Design review of a minibinder against a Nocardia response regulator

The target is a response regulator from Nocardia, possibly a single domain of it.

Target sequence: MNTHQLSITRAPQPPIPPSHPAPASRVLVVERHATTAEMALLVLAAAGYDALHAGSGAQALTLTPQWHPDLILLDILLPDLSGIDVCLRLCQTSSAPVMIVTAETEPAIIDLALTAGACDYLPKPFRTADLITRIGTRLGR

Starting binder sequence: MLTREERRLLRMKRNAEKLHDLLEDAADIHRYRVREGAVSPRRARRISRRYRRGARRVQQKFDEYFDARDAYLADLA

This is the structural model for those sequences.
């Protein structure tokens, strides 16, 4: 019943889209948990984005040059590689902004990710409206 | 005051609830964009399929929690 907390007040697409459809921006979601990723993909699709899932750091590094995302959501808690190392490599090899979305809260670790080139940090759990607004900001919307 | 097992159960429940919240937020966003005329029929069908899949997965997470809770309570008896 807490509708005032929902995304209704800050929907990520505030201006009425023009009648011409622009190509949907591409968001790569790097997330180890399949169900969490499925929900993120649903939220992003509902918000008008094309979203693709990478379940590991290695997959993110493989998919990025193939799919050319416009933005990368990176959870640094990855099953296979250092999330900081993945962040660094993504920032060095792609022009897409990398936004950290993670349950990690240690300030030194977050500082390492930002130093590696991440443009933003959003702690889990997050409000969906905050996620969508931050994505829009980074994509110039 | 909570035991280790009770804390684990609470985390399972909280995780299921977070996933449910995301599902509901997606529905709200989708309804808003449909009202704005911003969603093609093909995209709407894709979102509906994802939503139904997501709803099944959320139910699965609640079922996992309920099963674990029932097993824990049975072990106390």
């Amino acid at each position: 019943m807490n509708t005032h907390q929902l995304s209704i007040t800050r929907a990520p697409q505030p201006p009425i889209p023009p009648s011409h459809p622009a190509p949907a921006s591409r968001v790569l979601v790097v997330e180890r948990h399949a169900t969490t990723a499925e929900m993120a993909l649903l939220v992003l699709a509902a918000a008008g984005y094309d979203a693709l899932h990478a379940g590991s750091g290695a997959q993110a590094l493989t998919l990025t040059p193939q799919w050319h995302p416009d933005l990368i959501l990176l959870d640094i808690l990855l099953p296979d590689l250092s999330g900081i190392d993945v962040c660094l490599r993504l920032c060095q090899t792609s022009s897409a902004p990398v936004m950290i979305v993670t349950a990690e809260t240690e300030p030194a670790i977050i500082d390492l990710a930002l130093t590696a080139g991440a443009c933003d940090y959003l702690p889990k759990p997050f409000r969906t409206a905050d996620l969508i607004t931050r994505i829009g900001t980074r994509l110039g919307r | 005051m909570l035991t280790r097992e009770e804390r684990r159960l609470l985390r399972m429940k909280r995780n299921a609830e977070k996933l449910h919240d995301l599902l509901e937020d997606a529905a709200d966003i989708h309804r808003y964009r449909v009202r704005e005329g911003a969603v093609s029929p093909r995209r709407a069908r894709r979102i509906s399929r994802r939503y139904r899949r997501g709803a099944r997965r959320v139910q699965q997470k609640f079922d996992e929690y309920f099963d674990a809770r029932d097993a824990y309570l049975a072990d106390l008896a």

All structures and binding outcomes here come from a structure prediction model, and none has been measured in an assay.

The first mutant, R69→E in the binder's second helix, is expected to enhance affinity over the starting design. Neither side chain makes steady contact with the target. Elsewhere, binder R53 settles against its salt-bridge partner, the target's E38, but the contacts do not clearly explain the gain. E69 is carried forward into the baseline, the best design so far, on which each new mutant is built.

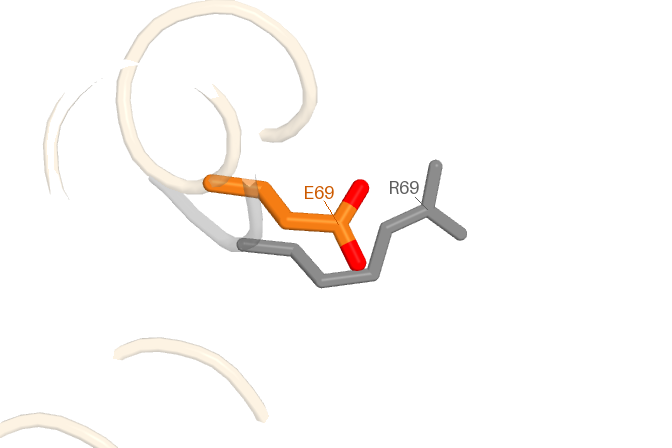
R69→E, with the old side chain gray and the new one orange; target residues, blue in the close-ups, are too distant to appear here. Each close-up shows one of several predicted models, with close polar atoms joined by dashes; a bond that most other predictions lack is treated as absent in the text.

R43→E, also in the second helix, leaves predicted binding about the same. The arginine hydrogen-bonds to the backbone of the target's A45 and Y49, rests against G48 and forms a salt bridge with D50, whereas glutamate only grazes A45 and G48. The salt bridges from binder R46 to target D50 and from binder R53 to target E38 also disappear. These polar contacts may contribute less than their appearance suggests. The baseline keeps R43.

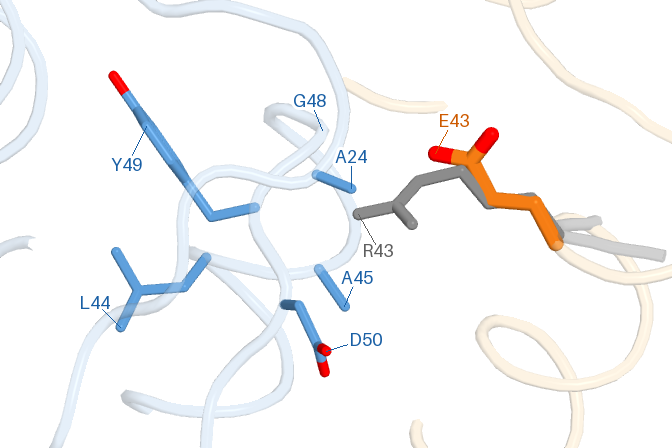
R43→E beside the target's A45, G48, Y49 and D50.

With R53→Y in the second helix, the mutant comes out level in the prediction and is not adopted. Tyrosine still lies against the target's E38 but cannot form the salt bridge. Binder R50 takes over that pairing, which may offset the loss.

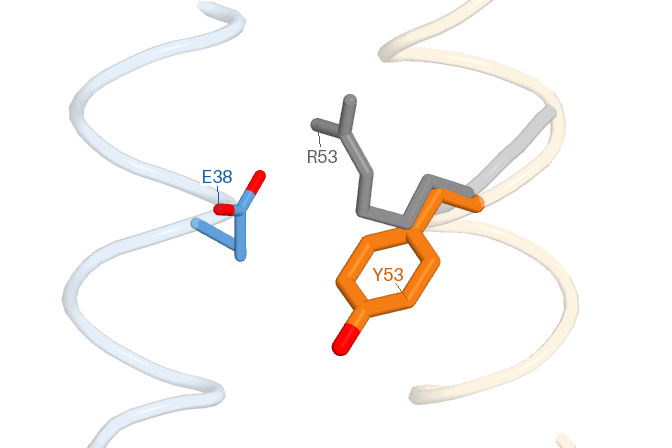
R53→Y and the target's E38.

R33→Y, in the first helix, is predicted to weaken binding greatly. The arginine hydrogen-bonds to the backbone of the target's A46 and leans on A47, while the mutant cannot be placed on the target with confidence. A rigid ring probably cannot reach that backbone as the long, flexible arginine does. R33 stays.

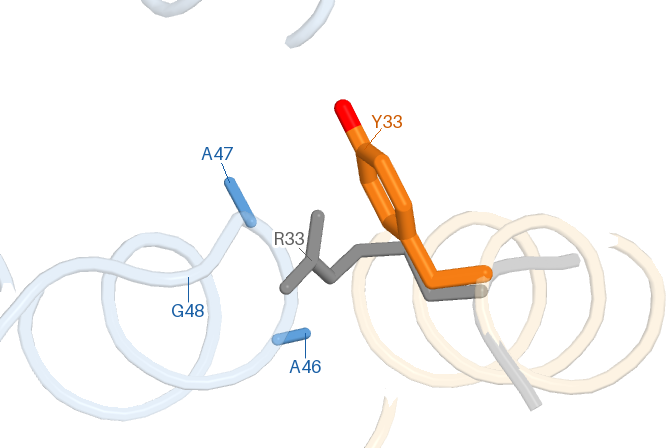
R33→Y near the target's A46, A47 and G48.

The first-helix substitution L23→M makes little difference to expected affinity. Leucine touches the target's M39, and methionine touches L42 instead. One hydrophobic contact seems to stand in for another, and the baseline is unchanged.

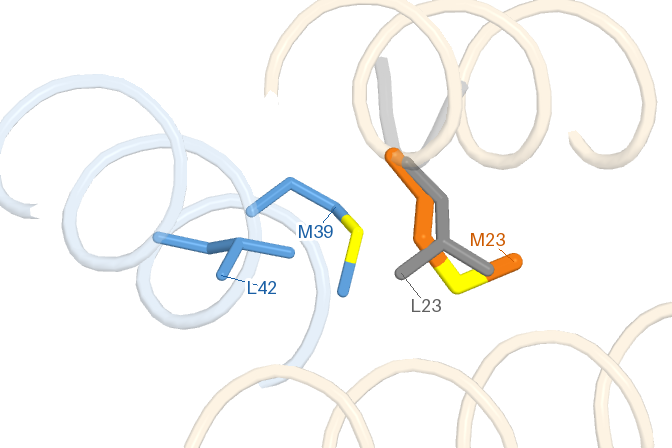
L23→M with the target's M39 and L42.

At the same position, L23→I comes out behind in the prediction. Isoleucine also trades the target's M39 for L42, so that shift alone is unlikely to be the cause. Here, however, binder L19 also loses M39, and binder R53 loses its hold on the target's E38, salt bridge included. Unlike leucine and methionine, isoleucine branches next to the backbone, which may disturb how the helix sits. L23 is retained.

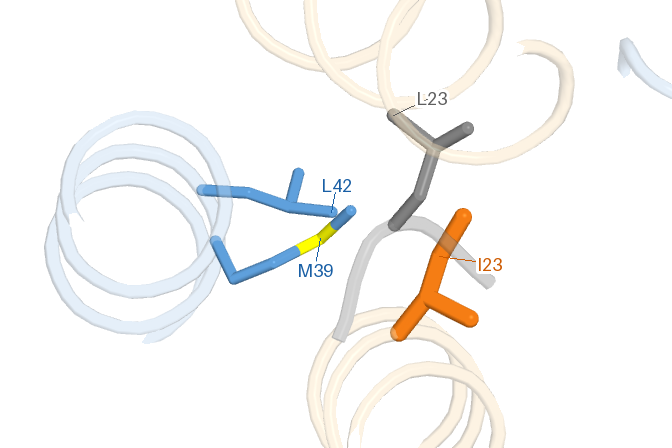
L23→I with the target's M39 and L42.

I29→L, in the first helix, is expected to reduce affinity. Isoleucine covers the target's A46 and A47, but leucine reaches only A46. Binder R33 gains contact with target G48 while losing its hydrogen bond to the A46 backbone, and binder R43 and I47 lose target G48 and A46, respectively. Since the two side chains are isomers, shape appears to matter against these small alanines. The baseline keeps I29.

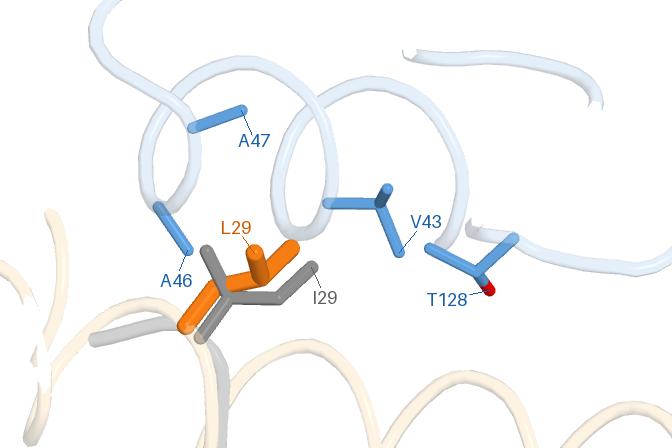
I29→L among the target's V43, A46, A47 and T128.

I29→H is predicted to diminish binding sharply and is set aside. Where isoleucine fits against the target's A46 and A47, the histidine mutant yields no reliable binding arrangement. A flat, polar ring is presumably a poor partner for a surface of methyl groups.

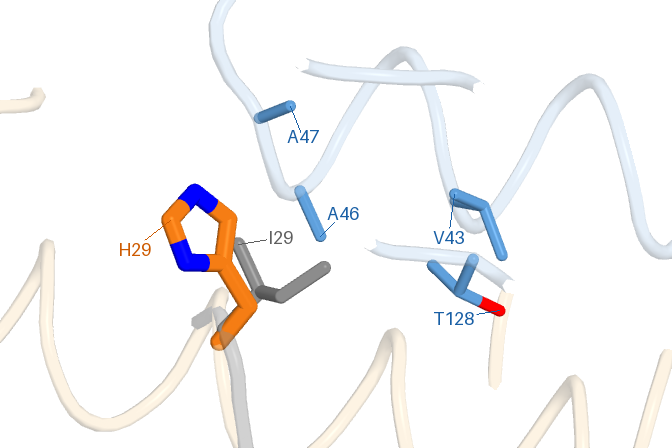
I29→H, laid onto the baseline's pose, with the target's V43, A46, A47 and T128.

Back in the second helix, R43→I is predicted to weaken binding. Isoleucine keeps none of the arginine's contacts with the target's A45, G48, Y49 and D50. Binder R46 loses its salt bridge to target D50 and binder R50 leaves target L41 and L42, although binder R57 gains contact with target E38. Because glutamate is tolerated here, the lost arginine bonds are an incomplete explanation, and the site may simply prefer a polar, helix-friendly side chain. R43 remains.

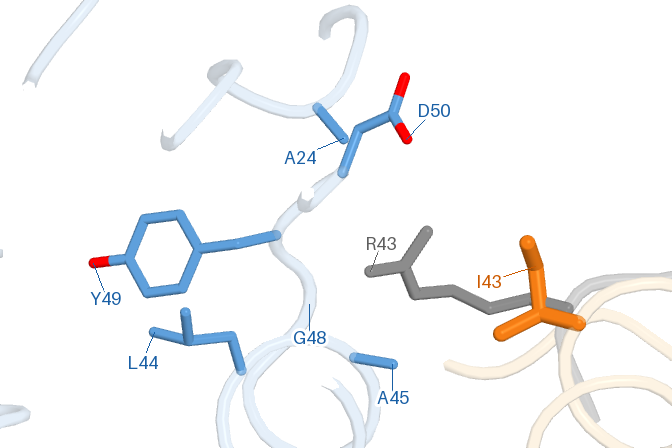
R43→I beside the target's A45, G48, Y49 and D50.

R57→S, further along that helix, comes out ahead in the prediction. The arginine only brushes the target's T35, whereas serine hydrogen-bonds to the target's E38, as the backbone of binder G54 now does too. The shorter side chain plausibly lets that glutamate approach the helix. This appears to outweigh the contacts lost between binder I47 and target A46 and between binder R50 and target L41 and L42. S57 joins E69 in the baseline.

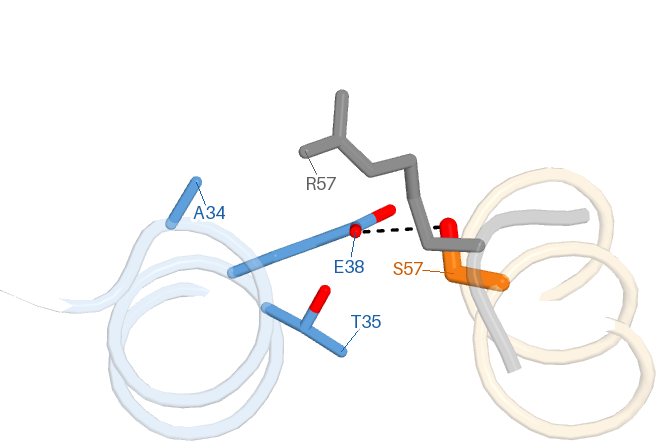
R57→S with the target's A34, T35 and E38.

D28→P, within the first helix, is expected to reduce affinity severely. Neither residue has a lasting contact with the target, yet the binder docks differently. Proline lacks the amide hydrogen that a helix needs, so it probably distorts the segment carrying binder D25, A26 and I29. D28 is kept.

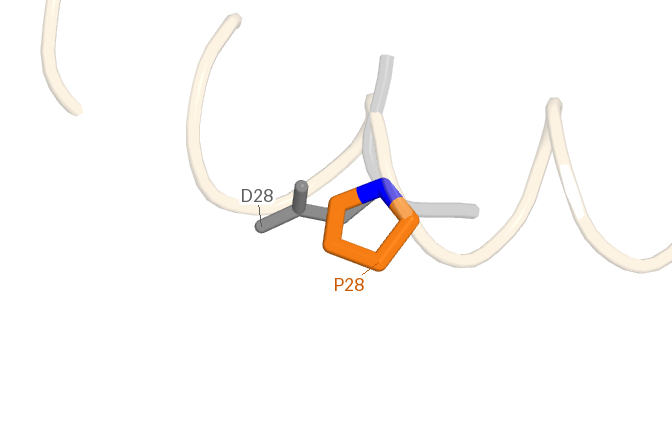
D28→P, with the old binder laid onto the new pose and no target residue near enough to draw.

The A26→L mutant, also in the first helix, falls far behind in the prediction. Alanine nestles against the target's L42 and V43. With leucine the binder takes up a different position, and residue 26 has no steady partner. The likely reason is that the space fits a methyl group and little more. A26 stays.

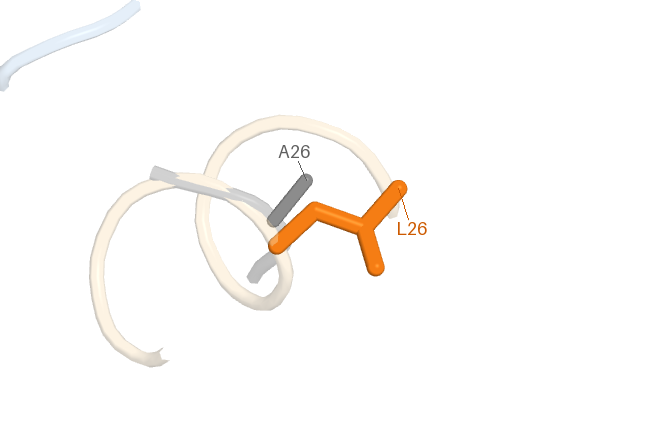
A26→L, with the old binder superimposed on the new pose and no target residue in range.

Y32→A, in the first helix, has no appreciable effect on predicted binding. Neither side chain engages the target consistently, so the ring seems dispensable, but the substitution is not carried forward.

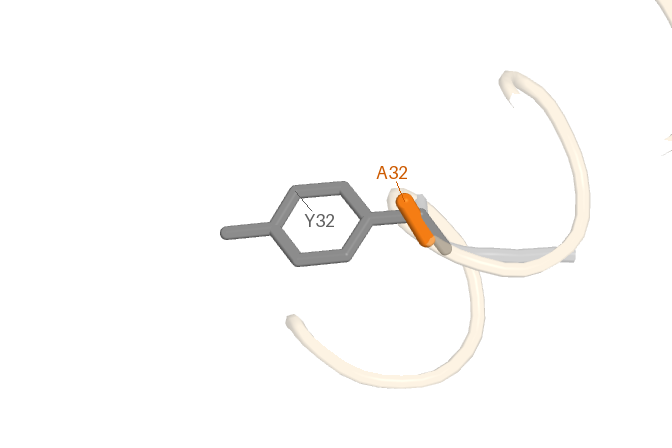
Y32→A, with the old binder laid onto the new pose and no target residue close enough to show.

K18→W, earlier in the first helix, is predicted to boost binding greatly. Lysine contacts only the target's P125. Tryptophan spreads across the target's T36, K124, P125 and F126 and hydrogen-bonds to the F126 backbone, while binder L22 shifts from target V43 to F126. The indole seems suited to this junction of helix and loop because it offers both a broad nonpolar face and a hydrogen-bond donor. W18 enters the baseline.

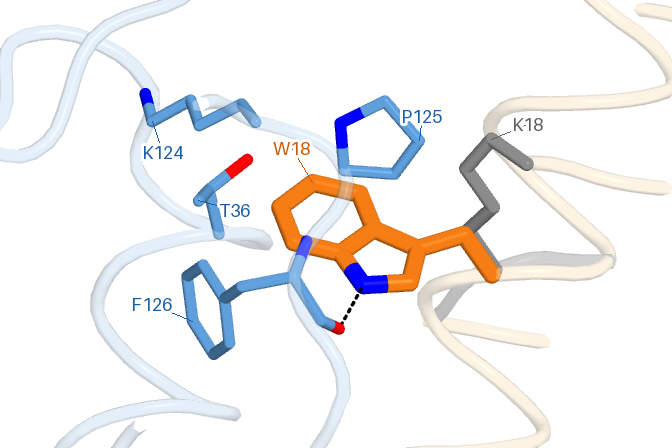
K18→W with the target's T36, K124, P125 and F126.

Expected affinity holds about steady with R50→F in the second helix. In this baseline the arginine merely skims the target's L41, L42, A45 and A51. Phenylalanine makes firmer contact with L42, but binder R43 loses target G48, and the effects may cancel. R50 is retained.

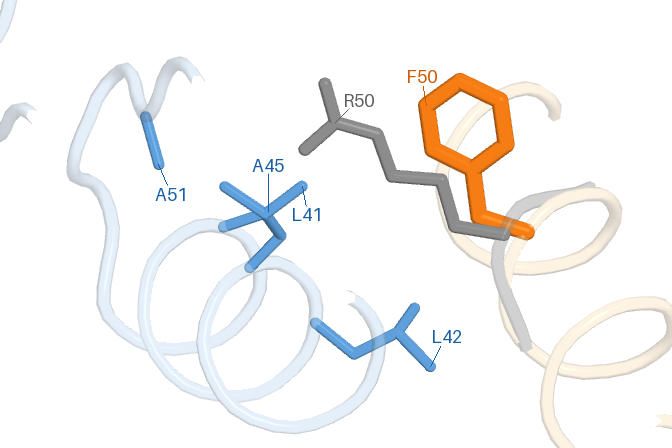
R50→F near the target's L41, L42, A45 and A51.

D25→E, in the first helix, comes out even with the baseline in the prediction and is not adopted. Aspartate already touches and hydrogen-bonds to the target's T128. Glutamate preserves this and adds a bond to the T128 backbone and a salt bridge with the target's R127. The cost of ordering and desolvating a longer charged side chain may absorb the benefit.

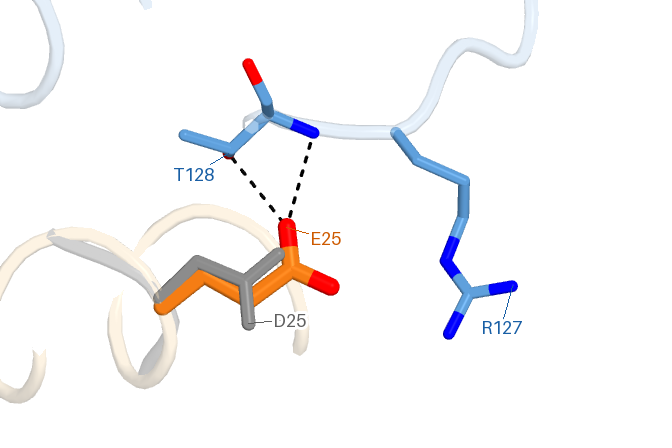
D25→E, with the old binder laid onto the new pose, beside the target's R127 and T128.

The best design overall is K18→W + R57→S + R69→E. It is predicted to bind far more strongly than the starting design, and its interface is modelled with confidence.

Final binder sequence: MLTREERRLLRMKRNAEWLHDLLEDAADIHRYRVREGAVSPRRARRISRRYRRGARSVQQKFDEYFDAEDAYLADLA

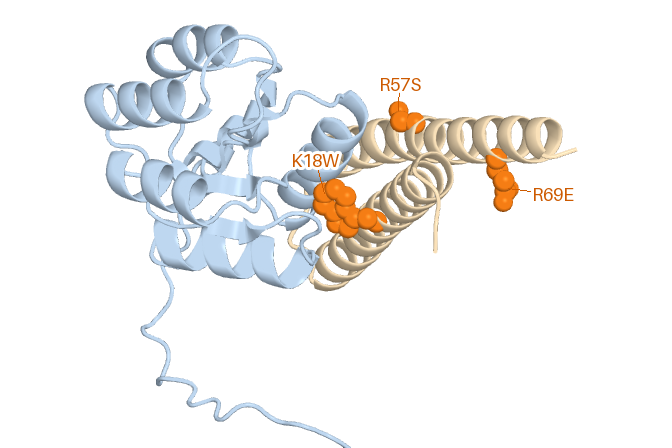
The whole final complex, with the target pale blue, the binder pale orange and the side chains that differ from the start as orange spheres.

The predictions favor a binder whose two helices cover the target's helix from T35 to A47, with a nonpolar center. Binder L19, L22, L23 and V58 gather around the target's M39, while binder A26 and Y51 meet its L42. Fit appears to matter here, with a small alanine favored at binder position 26, isoleucine at 29, and leucine or methionine at 23. Around that center, the favored binder residues are tryptophan at 18 for the target's K124–F126 loop, serine at 57 for its E38, arginine at 33 for its A46 backbone, and either acidic residue at 25 for its T128. Binder position 43 accepts arginine or glutamate, and glutamate is preferred to arginine at 69 for reasons that remain unclear.

The predictions argue against leucine at binder position 26, proline at 28, histidine at 29 and tyrosine at 33, and less severely against leucine at 29 and isoleucine at 23 or 43. Adding or removing peripheral salt bridges is a poor guide to predicted affinity, which seems to depend more on close shape matching and well-placed hydrogen bonds.